A binder at this site had to satisfy two kinds of chemistry at once. The target, a DUF4440 domain-containing protein from Chromadorea, presented nonpolar side chains on its strands beside a helix bearing acidic ones. Covering the former releases water favorably, whereas burying the latter without partners is costly.

The target sequence: MSGLEQEIKNRQVELAKPFNAGNAAGVAEFYDPDCTMISASGKLVKGREGVEEVYQEYLDGGVMNSKNTTEEVNGSSDWAFERGNYQMEIDRGTVGGGYLLVWKKVNGTWLIHNECFTAPSPASG

The starting binder, a nanobody: DVQLVESGGGLVQPGGSLRLSCAASESIEKAFLLAWYRQGPGEQRELVAVIVSQTYTMYADSVKGRFTISRDNAKNMVYLLMSNLRPEDTAVYYCNRGRKAPWGQGTQVTVSS

Predicted structure:
């Protein structure tokens, strides 16, 4: 596992903590202020405020134990992409899909600059 | 918070059909989950149908094939089309953005001859 991959996986582990605590604002702090997100609903959202709204909708819906599984990380000292699969536990089971994240290192800290999640479907390969 | 108001309930004979409506006070376009729940006499509230994101639907086994959930983002409406109704479908039906969001008053559906 490369050092870059481990750094990105560590950020994913830390991001999960505010989410599992029901803290959408805390999740949004893992995003670059100039970020863009194409959410699982297919809507374009910008900035930390937009990200917070998306995560609050997940939490209001009762999404629990969101899990991102990293499959590929590559990049440079300041930029990295991460491709993987997400799962979200909801009242009737688990849904998931694929994702692509672009991370930007800002003042020594990896922040999500771009996010794209595919629409959710039953959790599968 | 988004207010969701249920309507369209009533008395219907077994085998009949009914369409429940849920009007939202604000846009539902960005809602991750939209769902119908029901609570029968002396029972816990249970999930009946859900739309995840825009198009993926899931149903309780007891209603699968008989009920259809849909959403109309332009009208800020969620619907539950119920067909082939049975006495055991008698309940107060609630529309919600998921179990953690505030609940409305619901709409009564009674299936009786």
């Amino acid at each position: 596992m490369s050092g870059l991959e481990q750094e990105i996986k560590n950020r994913q582990v830390e991001l999960a903590k505010p989410f599992n605590a029901g803290n959408a604002a805390g999740v949004a702090e893992f995003y670059d202020p100039d970020c863009t997100m194409i959410s699982a609903s297919g809507k374009l959202v910008k900035g930390r405020e937009g990200v917070e709204e998306v995560y609050q909708e997940y939490l209001d819906g009762g999404v629990m134990n969101s899990k991102n599984t990293t499959e590929e990380v590559n990049g440079s000292s300041d930029w990295a992409f991460e491709r993987g699969n997400y799962q979200m536990e909801i009242d009737r089971g688990t849904v998931g899909g694929g994702y692509l994240l672009v991370w930007k290192k800002v003042n020594g800290t990896w922040l999500i600059h771009n996010e794209c999640f595919t629409a959710p479907s039953p959790a599968s390969g | 918070d988004v207010q969701l108001v249920e309507s369209g309930g009533g008395l219907v004979q077994p085998g009949g059909s009914l369409r429940l409506s849920c009007a939202a006070s604000e846009s539902i376009e960005k809602a991750f989950l939209l769902a119908w729940y029901r609570q029968g006499p002396g029972e816990q509230r249970e999930l009946v149908a859900v739309i995840v994101s825009q198009t993926y639907t899931m149903y309780a086994d007891s209603v699968k094939g008989r009920f259809t959930i849909s959403r109309d983002n332009a009208k800020n409406m969620v619907y539950l089309l119920m067909s082939n109704l049975r006495p055991e479908d008698t309940a107060v039906y609630y529309c919600n953005r998921g179990r953690k969001a505030p609940w409305g008053q619901g709409t009564q559906v009674t299936v009786s001859s």

Numbering runs sequentially along each chain, without an antibody scheme. Every structure and binding effect here was computed, and none was measured. Each variant was compared with its parent sequence, the best design up to that point.

## Positions 33, 53 and 59

With Leu33 to Lys, Ser53 to Arg and Tyr59 to Leu, the binder was predicted to hold the target far less firmly. No reliable pose emerged. In the parent, Leu33 lay against target Gly61 and Ile90, Ser53 hydrogen-bonded to the target's Ala40 backbone, and Tyr59's backbone bonded to target Arg92. Perhaps the new charges suited their largely nonpolar surroundings poorly.

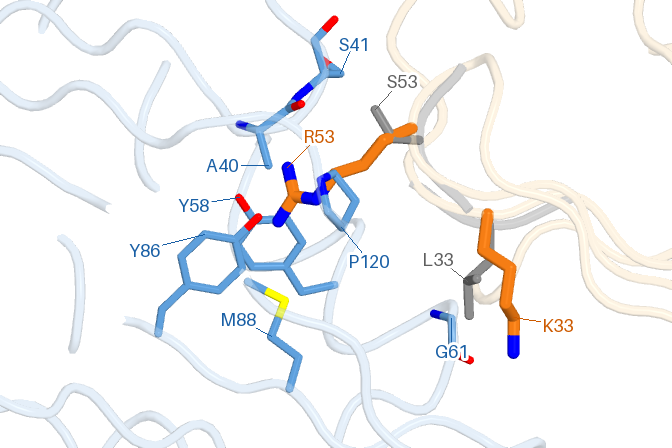
Ser53 to Arg and Leu33 to Lys, overlaid on the parent's pose near target Ala40, Tyr58 and Gly61, with old side chains gray, new ones orange and target residues blue. Dashes in these pictures mark polar contacts in a single prediction; the description keeps to bonds found in a majority of the models.

## Positions 29, 30 and 53

With Glu29 to Asp, Lys30 to Ser and Ser53 to Phe, the binder appeared in the model to bind more tightly. Position 29 lost its salt bridge to target Lys43, and position 30 stayed peripheral. In CDR2, Phe53 traded serine's hydrogen bond for broad contact with target Ala40, Tyr58, Tyr86, Met88, Val95 and Pro120. Covering that hydrophobic patch plausibly helped, though the mutations were not separated. All were carried forward.

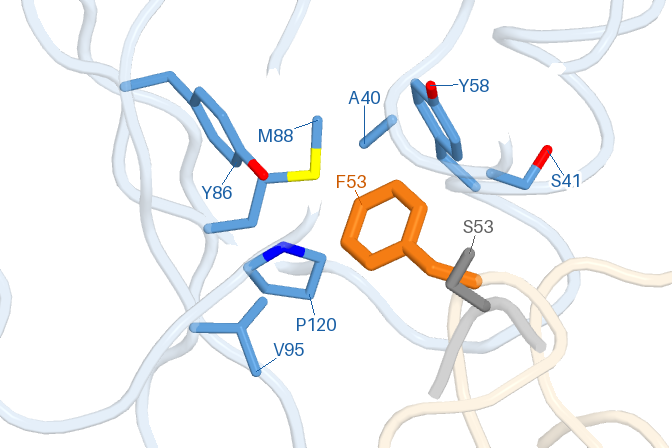
Ser53 to Phe among target Ala40, Tyr58, Met88 and Val95.

## Positions 30, 32 and 53

The predicted consequence of Ser30 to Ala, Phe32 to Tyr and Phe53 to Ser was greatly weakened binding. The pose became uncertain. In CDR1, Phe32 had rested against target Glu57, Tyr58, Val63 and Ile90. Adding a hydroxyl there while removing the ring at 53 may have compromised both hydrophobic contacts.

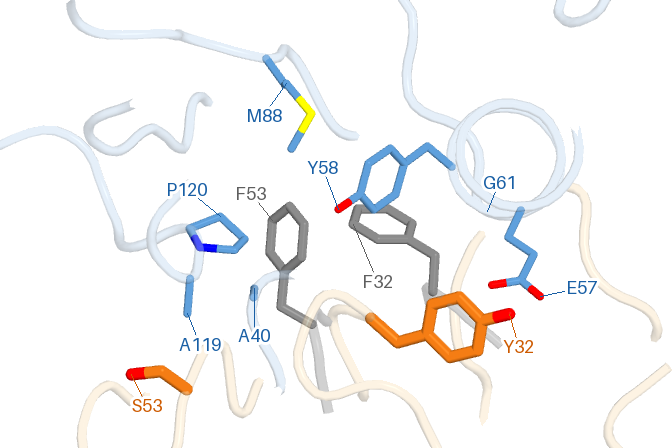
Phe32 to Tyr and Phe53 to Ser near target Ala40, Tyr58 and Met88.

## Positions 54 and 56

In the variant with Gln54 to Glu and Tyr56 to Asn, the binder's computed hold was stronger. Position 54 stayed against target Ser41. Asn56 gave up tyrosine's contact with target Val95 but hydrogen-bonded to the backbone of target Pro120, while Phe53 shifted toward target Phe117 and Ala119. A small amide may have suited that loop's exposed backbone. Both mutations were kept.

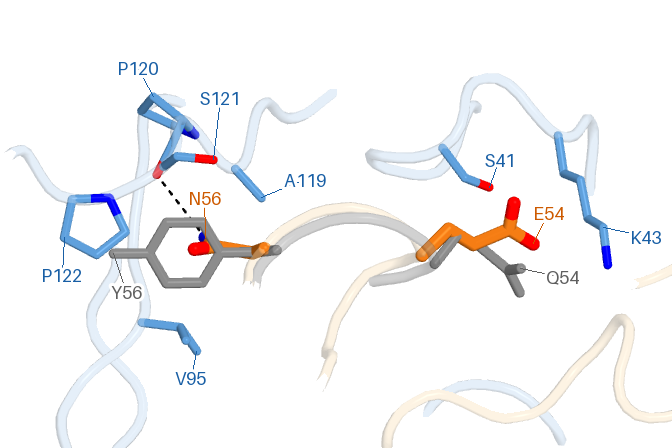
Tyr56 to Asn and Gln54 to Glu beside target Ser41, Pro120 and Pro122.

## Position 99

With Arg99 to Ile, the binder was predicted to hold the target less firmly. This CDR3 arginine had hydrogen-bonded to the backbones of target Asp60 and Gly62; isoleucine only grazed Asp60. A branched hydrocarbon probably fitted this polar edge less well.

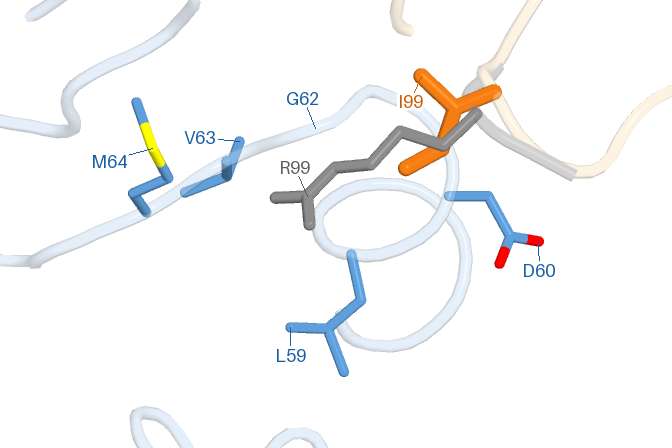
Arg99 to Ile near target Asp60 and Gly62.

## Positions 30, 32 and 33

With Ser30 to Thr, Phe32 to Leu and Leu33 to Tyr, the binder appeared in the model to bind far less tightly. It found no dependable placement. Leucine may have underfilled Phe32's space, or tyrosine may have crowded target Gly61, where Leu33 had sat.

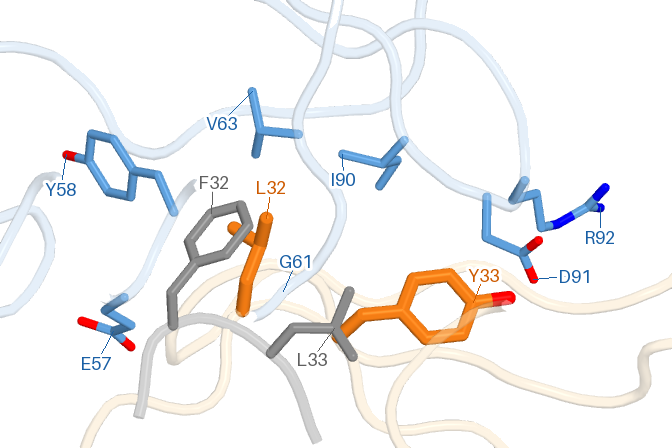
Phe32 to Leu and Leu33 to Tyr near target Tyr58, Gly61 and Ile90.

## Positions 29, 32 and 59

Asp29 to Ser, Phe32 to Tyr and Tyr59 to Phe greatly weakened predicted binding, leaving the pose unresolved. Asp29's backbone had bonded to target Lys43, and Tyr59 had only brushed target Arg92. Suspicion again fell on a hydroxyl at 32, although it was never tested alone.

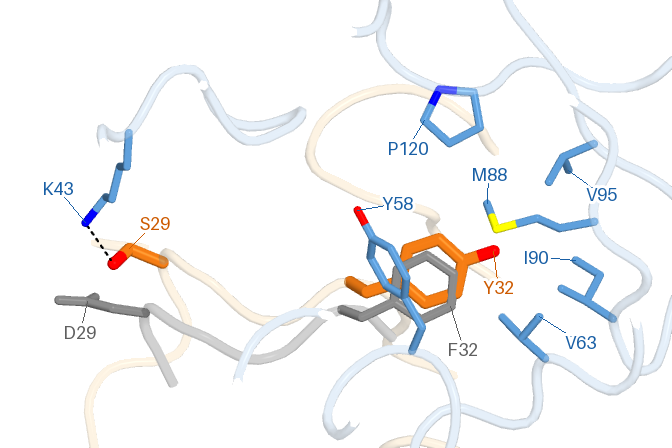
Phe32 to Tyr and Asp29 to Ser near target Lys43, Tyr58 and Met88.

## Threonine 55

In the Thr55 to Ser variant, the binder's computed hold was stronger. Threonine had made no lasting contact, whereas Ser55's backbone hydrogen-bonded to target Ser121, and Phe32 gained contact with target Gly61. Removing the methyl branch may have let CDR2 settle closer. Ser55 joined the parent sequence.

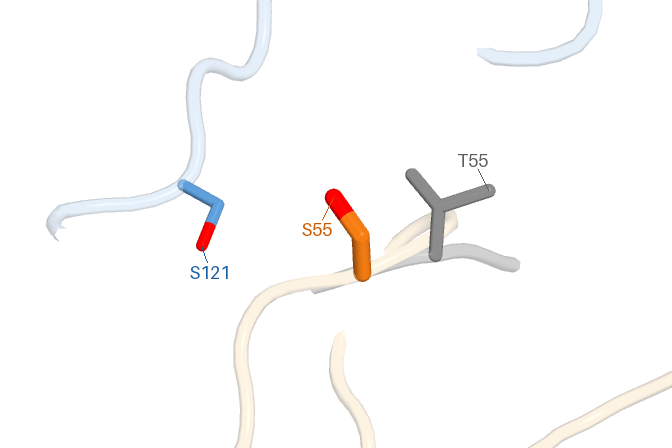
Thr55 to Ser beside target Ser121.

## Serine 55

With Ser55 to Glu, the binder was predicted to hold the target far less firmly. The bond to target Ser121 disappeared, Val52 left target Val95, and Phe53 slid from target Ala119 toward Pro120. The longer, charged side chain found no partner and seemingly unsettled the loop.

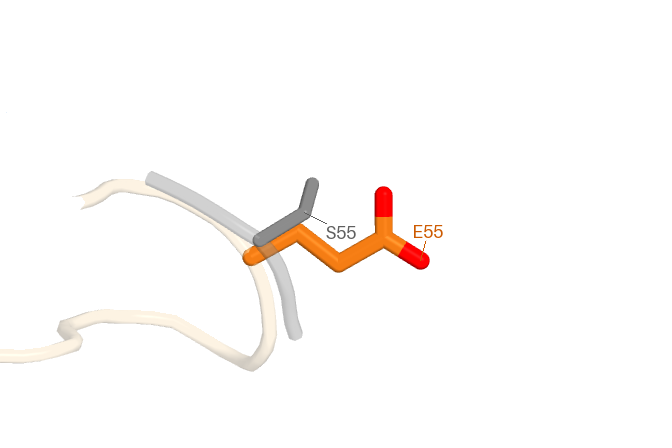
Ser55 to Glu, with the parent overlaid on the new pose and no target residue near enough to draw.

## Position 54

With Glu54 to Asp, the binder appeared in the model to bind far less tightly. Both acids touched target Ser41, and elsewhere only Arg99's contact with target Gly62 was lost. The contacts did not explain so large a drop.

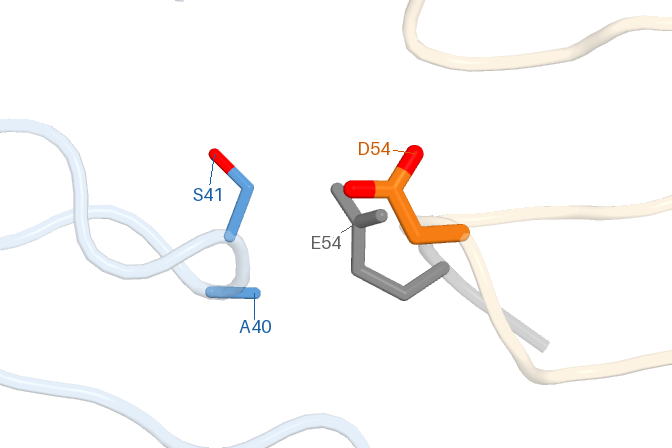
Glu54 to Asp beside target Ala40 and Ser41.

## Positions 53, 98 and 99

The predicted consequence of Phe53 to Arg, Gly98 to Phe and Arg99 to Ala was greatly weakened binding. No credible complex formed in the model. Arginine would have brought charge into Phe53's hydrophobic patch, while the other mutations added bulk and removed a positive charge near target Asp60. Any could have contributed.

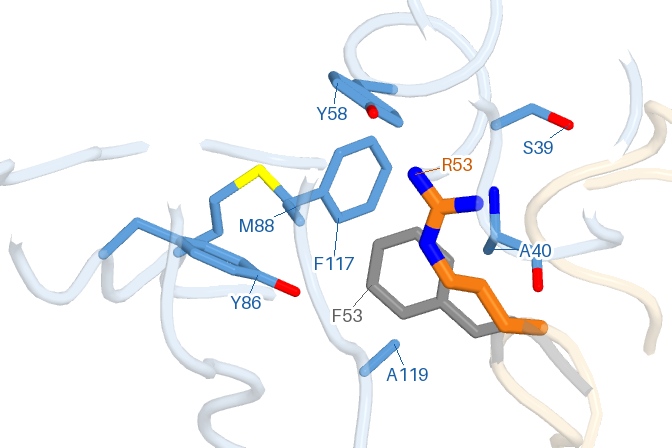
Phe53 to Arg, overlaid on the parent's pose near target Tyr58, Met88 and Phe117.

## Positions 52, 53 and 97

In the variant with Val52 to Ile, Phe53 to Trp and Arg97 to Ser, the binder's computed hold was much weaker. Ile52 additionally reached target Ile90, and Trp53 kept most of phenylalanine's contacts, losing target Val95. However, Arg97's salt bridge to target Glu57 vanished, as did Ser55's bond to target Ser121. Extra nonpolar bulk apparently could not compensate.

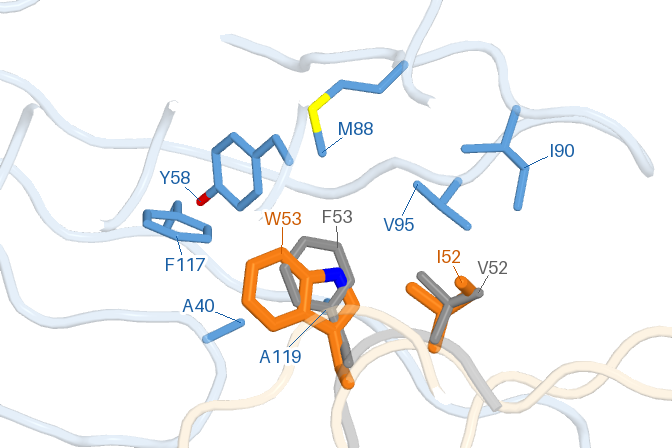
Phe53 to Trp and Val52 to Ile near target Met88, Ile90 and Val95.

## Position 98

With Gly98 to Asn, the binder was predicted to hold the target more firmly. Glycine had merely skimmed target Asp60 and Gly61; asparagine nestled against both and hydrogen-bonded to target Glu57. Asp29 also formed a salt bridge with target Lys43, although Arg99 loosened its contacts. A neutral hydrogen-bond donor likely suited the acidic helix, and Asn98 was retained.

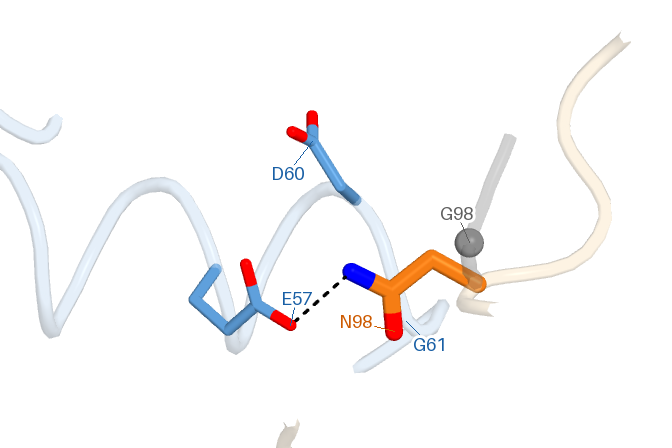
Gly98 to Asn beside target Glu57, Asp60 and Gly61.

## Positions 32 and 53

With Phe32 to Lys and Phe53 to Met, the binder appeared in the model to bind far less tightly. Its position became uncertain. Both rings had contacted target Tyr58 and Met88, and flexible chains probably covered that surface poorly.

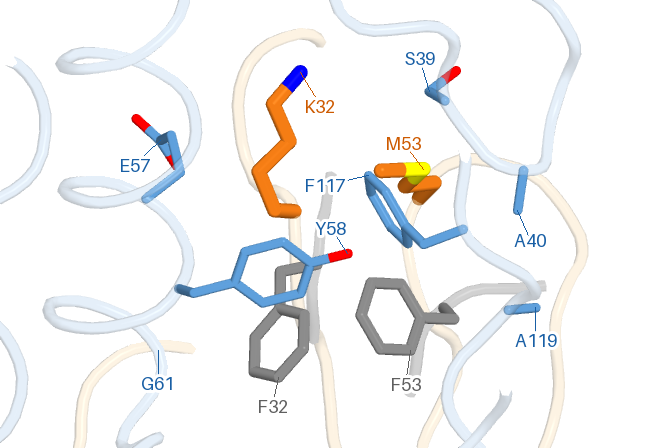
Phe32 to Lys and Phe53 to Met near target Glu57, Tyr58 and Phe117.

## Position 32

Phe32 to Lys alone greatly weakened predicted binding, again without a trustworthy pose. Despite the nearby target Glu57, this position seemed to need a nonpolar ring against target Tyr58, Val63, Met88 and Ile90 more than a complementary charge.

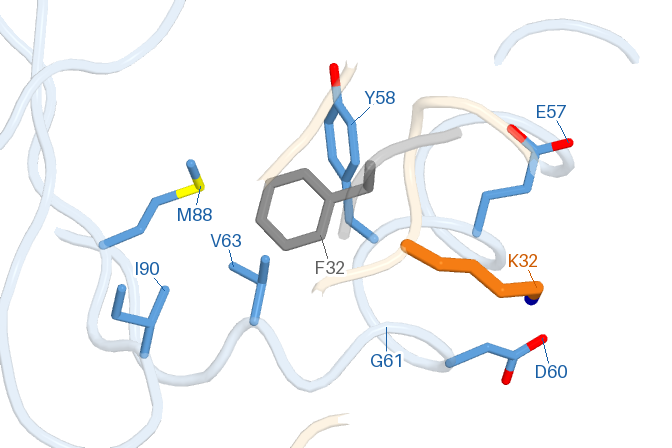
Phe32 to Lys among target Glu57, Tyr58, Val63 and Ile90.

## Position 53

In the Phe53 to Gly variant, the binder's computed hold was much weaker, and no pose could be trusted. Glycine left nothing to cover the target patch around Met88, Val95 and Phe117, suggesting that the ring anchored this parent.

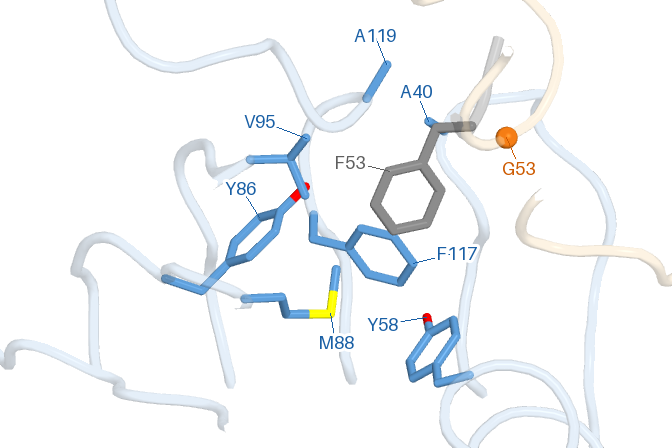
Phe53 to Gly near target Met88, Val95 and Phe117.

## Positions 53, 56 and 98

With Phe53 to Gly, Asn56 to Tyr and Asn98 to Gly, the binder was predicted to hold the target far less firmly. A pose survived, with Tyr56 touching target Val95 and Pro122 as asparagine had. But Gly53 only skimmed target Pro120, and Gly98 lost the bond to target Glu57. Tyrosine apparently could not offset those losses.

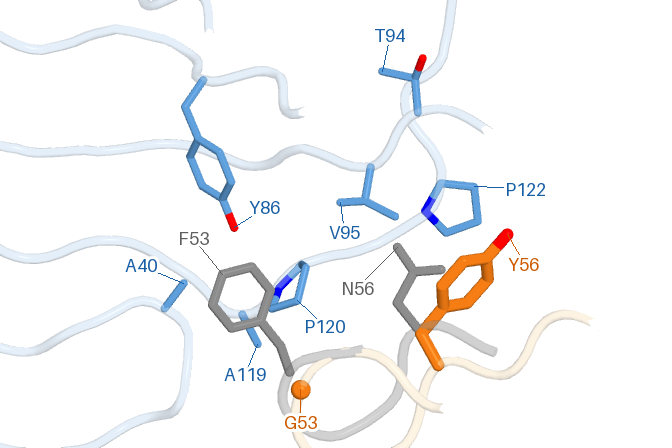
Phe53 to Gly and Asn56 to Tyr near target Val95, Pro120 and Pro122.

## Positions 32, 98 and 99

With Phe32 to Met, Asn98 to Asp and Arg99 to Ile, the binder appeared in the model to bind far less tightly. No convincing pose remained. Arg99 had been only marginally engaged, so likelier causes were the lost ring and repulsion between Asp98 and target Glu57 and Asp60.

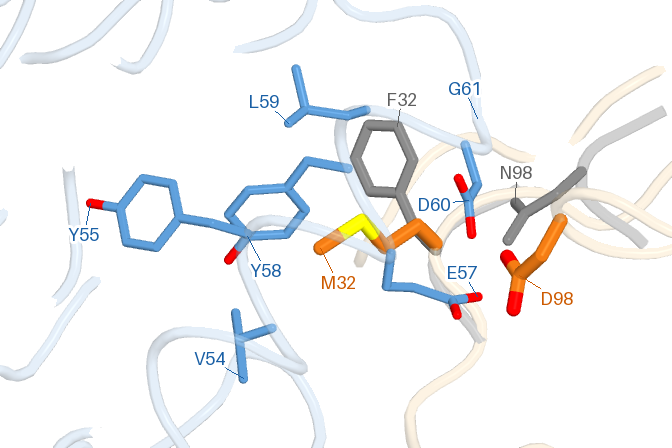
Phe32 to Met and Asn98 to Asp, overlaid on the parent's pose near target Glu57, Tyr58 and Asp60.

## What the predictions favored

The best design was the Gly98 to Asn variant, which carried Asp29, Ser30, Phe53, Glu54, Ser55, Asn56 and Asn98. It had a confidently modelled interface and was predicted to bind far better than the starting nanobody.

Its sequence: DVQLVESGGGLVQPGGSLRLSCAASESIDSAFLLAWYRQGPGEQRELVAVIVFESNTMYADSVKGRFTISRDNAKNMVYLLMSNLRPEDTAVYYCNRNRKAPWGQGTQVTVSS

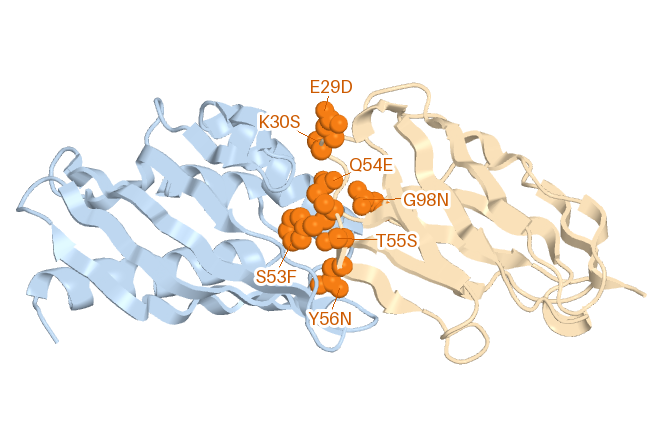
The final complex, with the target pale blue, the binder pale orange and side chains differing from the start as orange spheres.

The predictions favored two phenylalanines at the center: binder Phe32 against target Tyr58, Val63, Met88 and Ile90, and binder Phe53 over the adjoining Ala40, Val95, Phe117 and Ala119. Every variant replacing either fared much worse, though most carried other mutations too.

Around that core, they favored hydrogen-bond donors and positive charges facing the acidic helix, with binder Arg97 and Asn98 engaging target Glu57, and binder Lys100 pairing with target Asp60. CDR2 did best with glutamate at 54, a small serine at 55 and, less certainly, asparagine at 56. The changes to avoid were charge or lost bulk at 32 and 53, aspartate at 54, glutamate at 55, isoleucine at 99 and, probably, an acid at 98.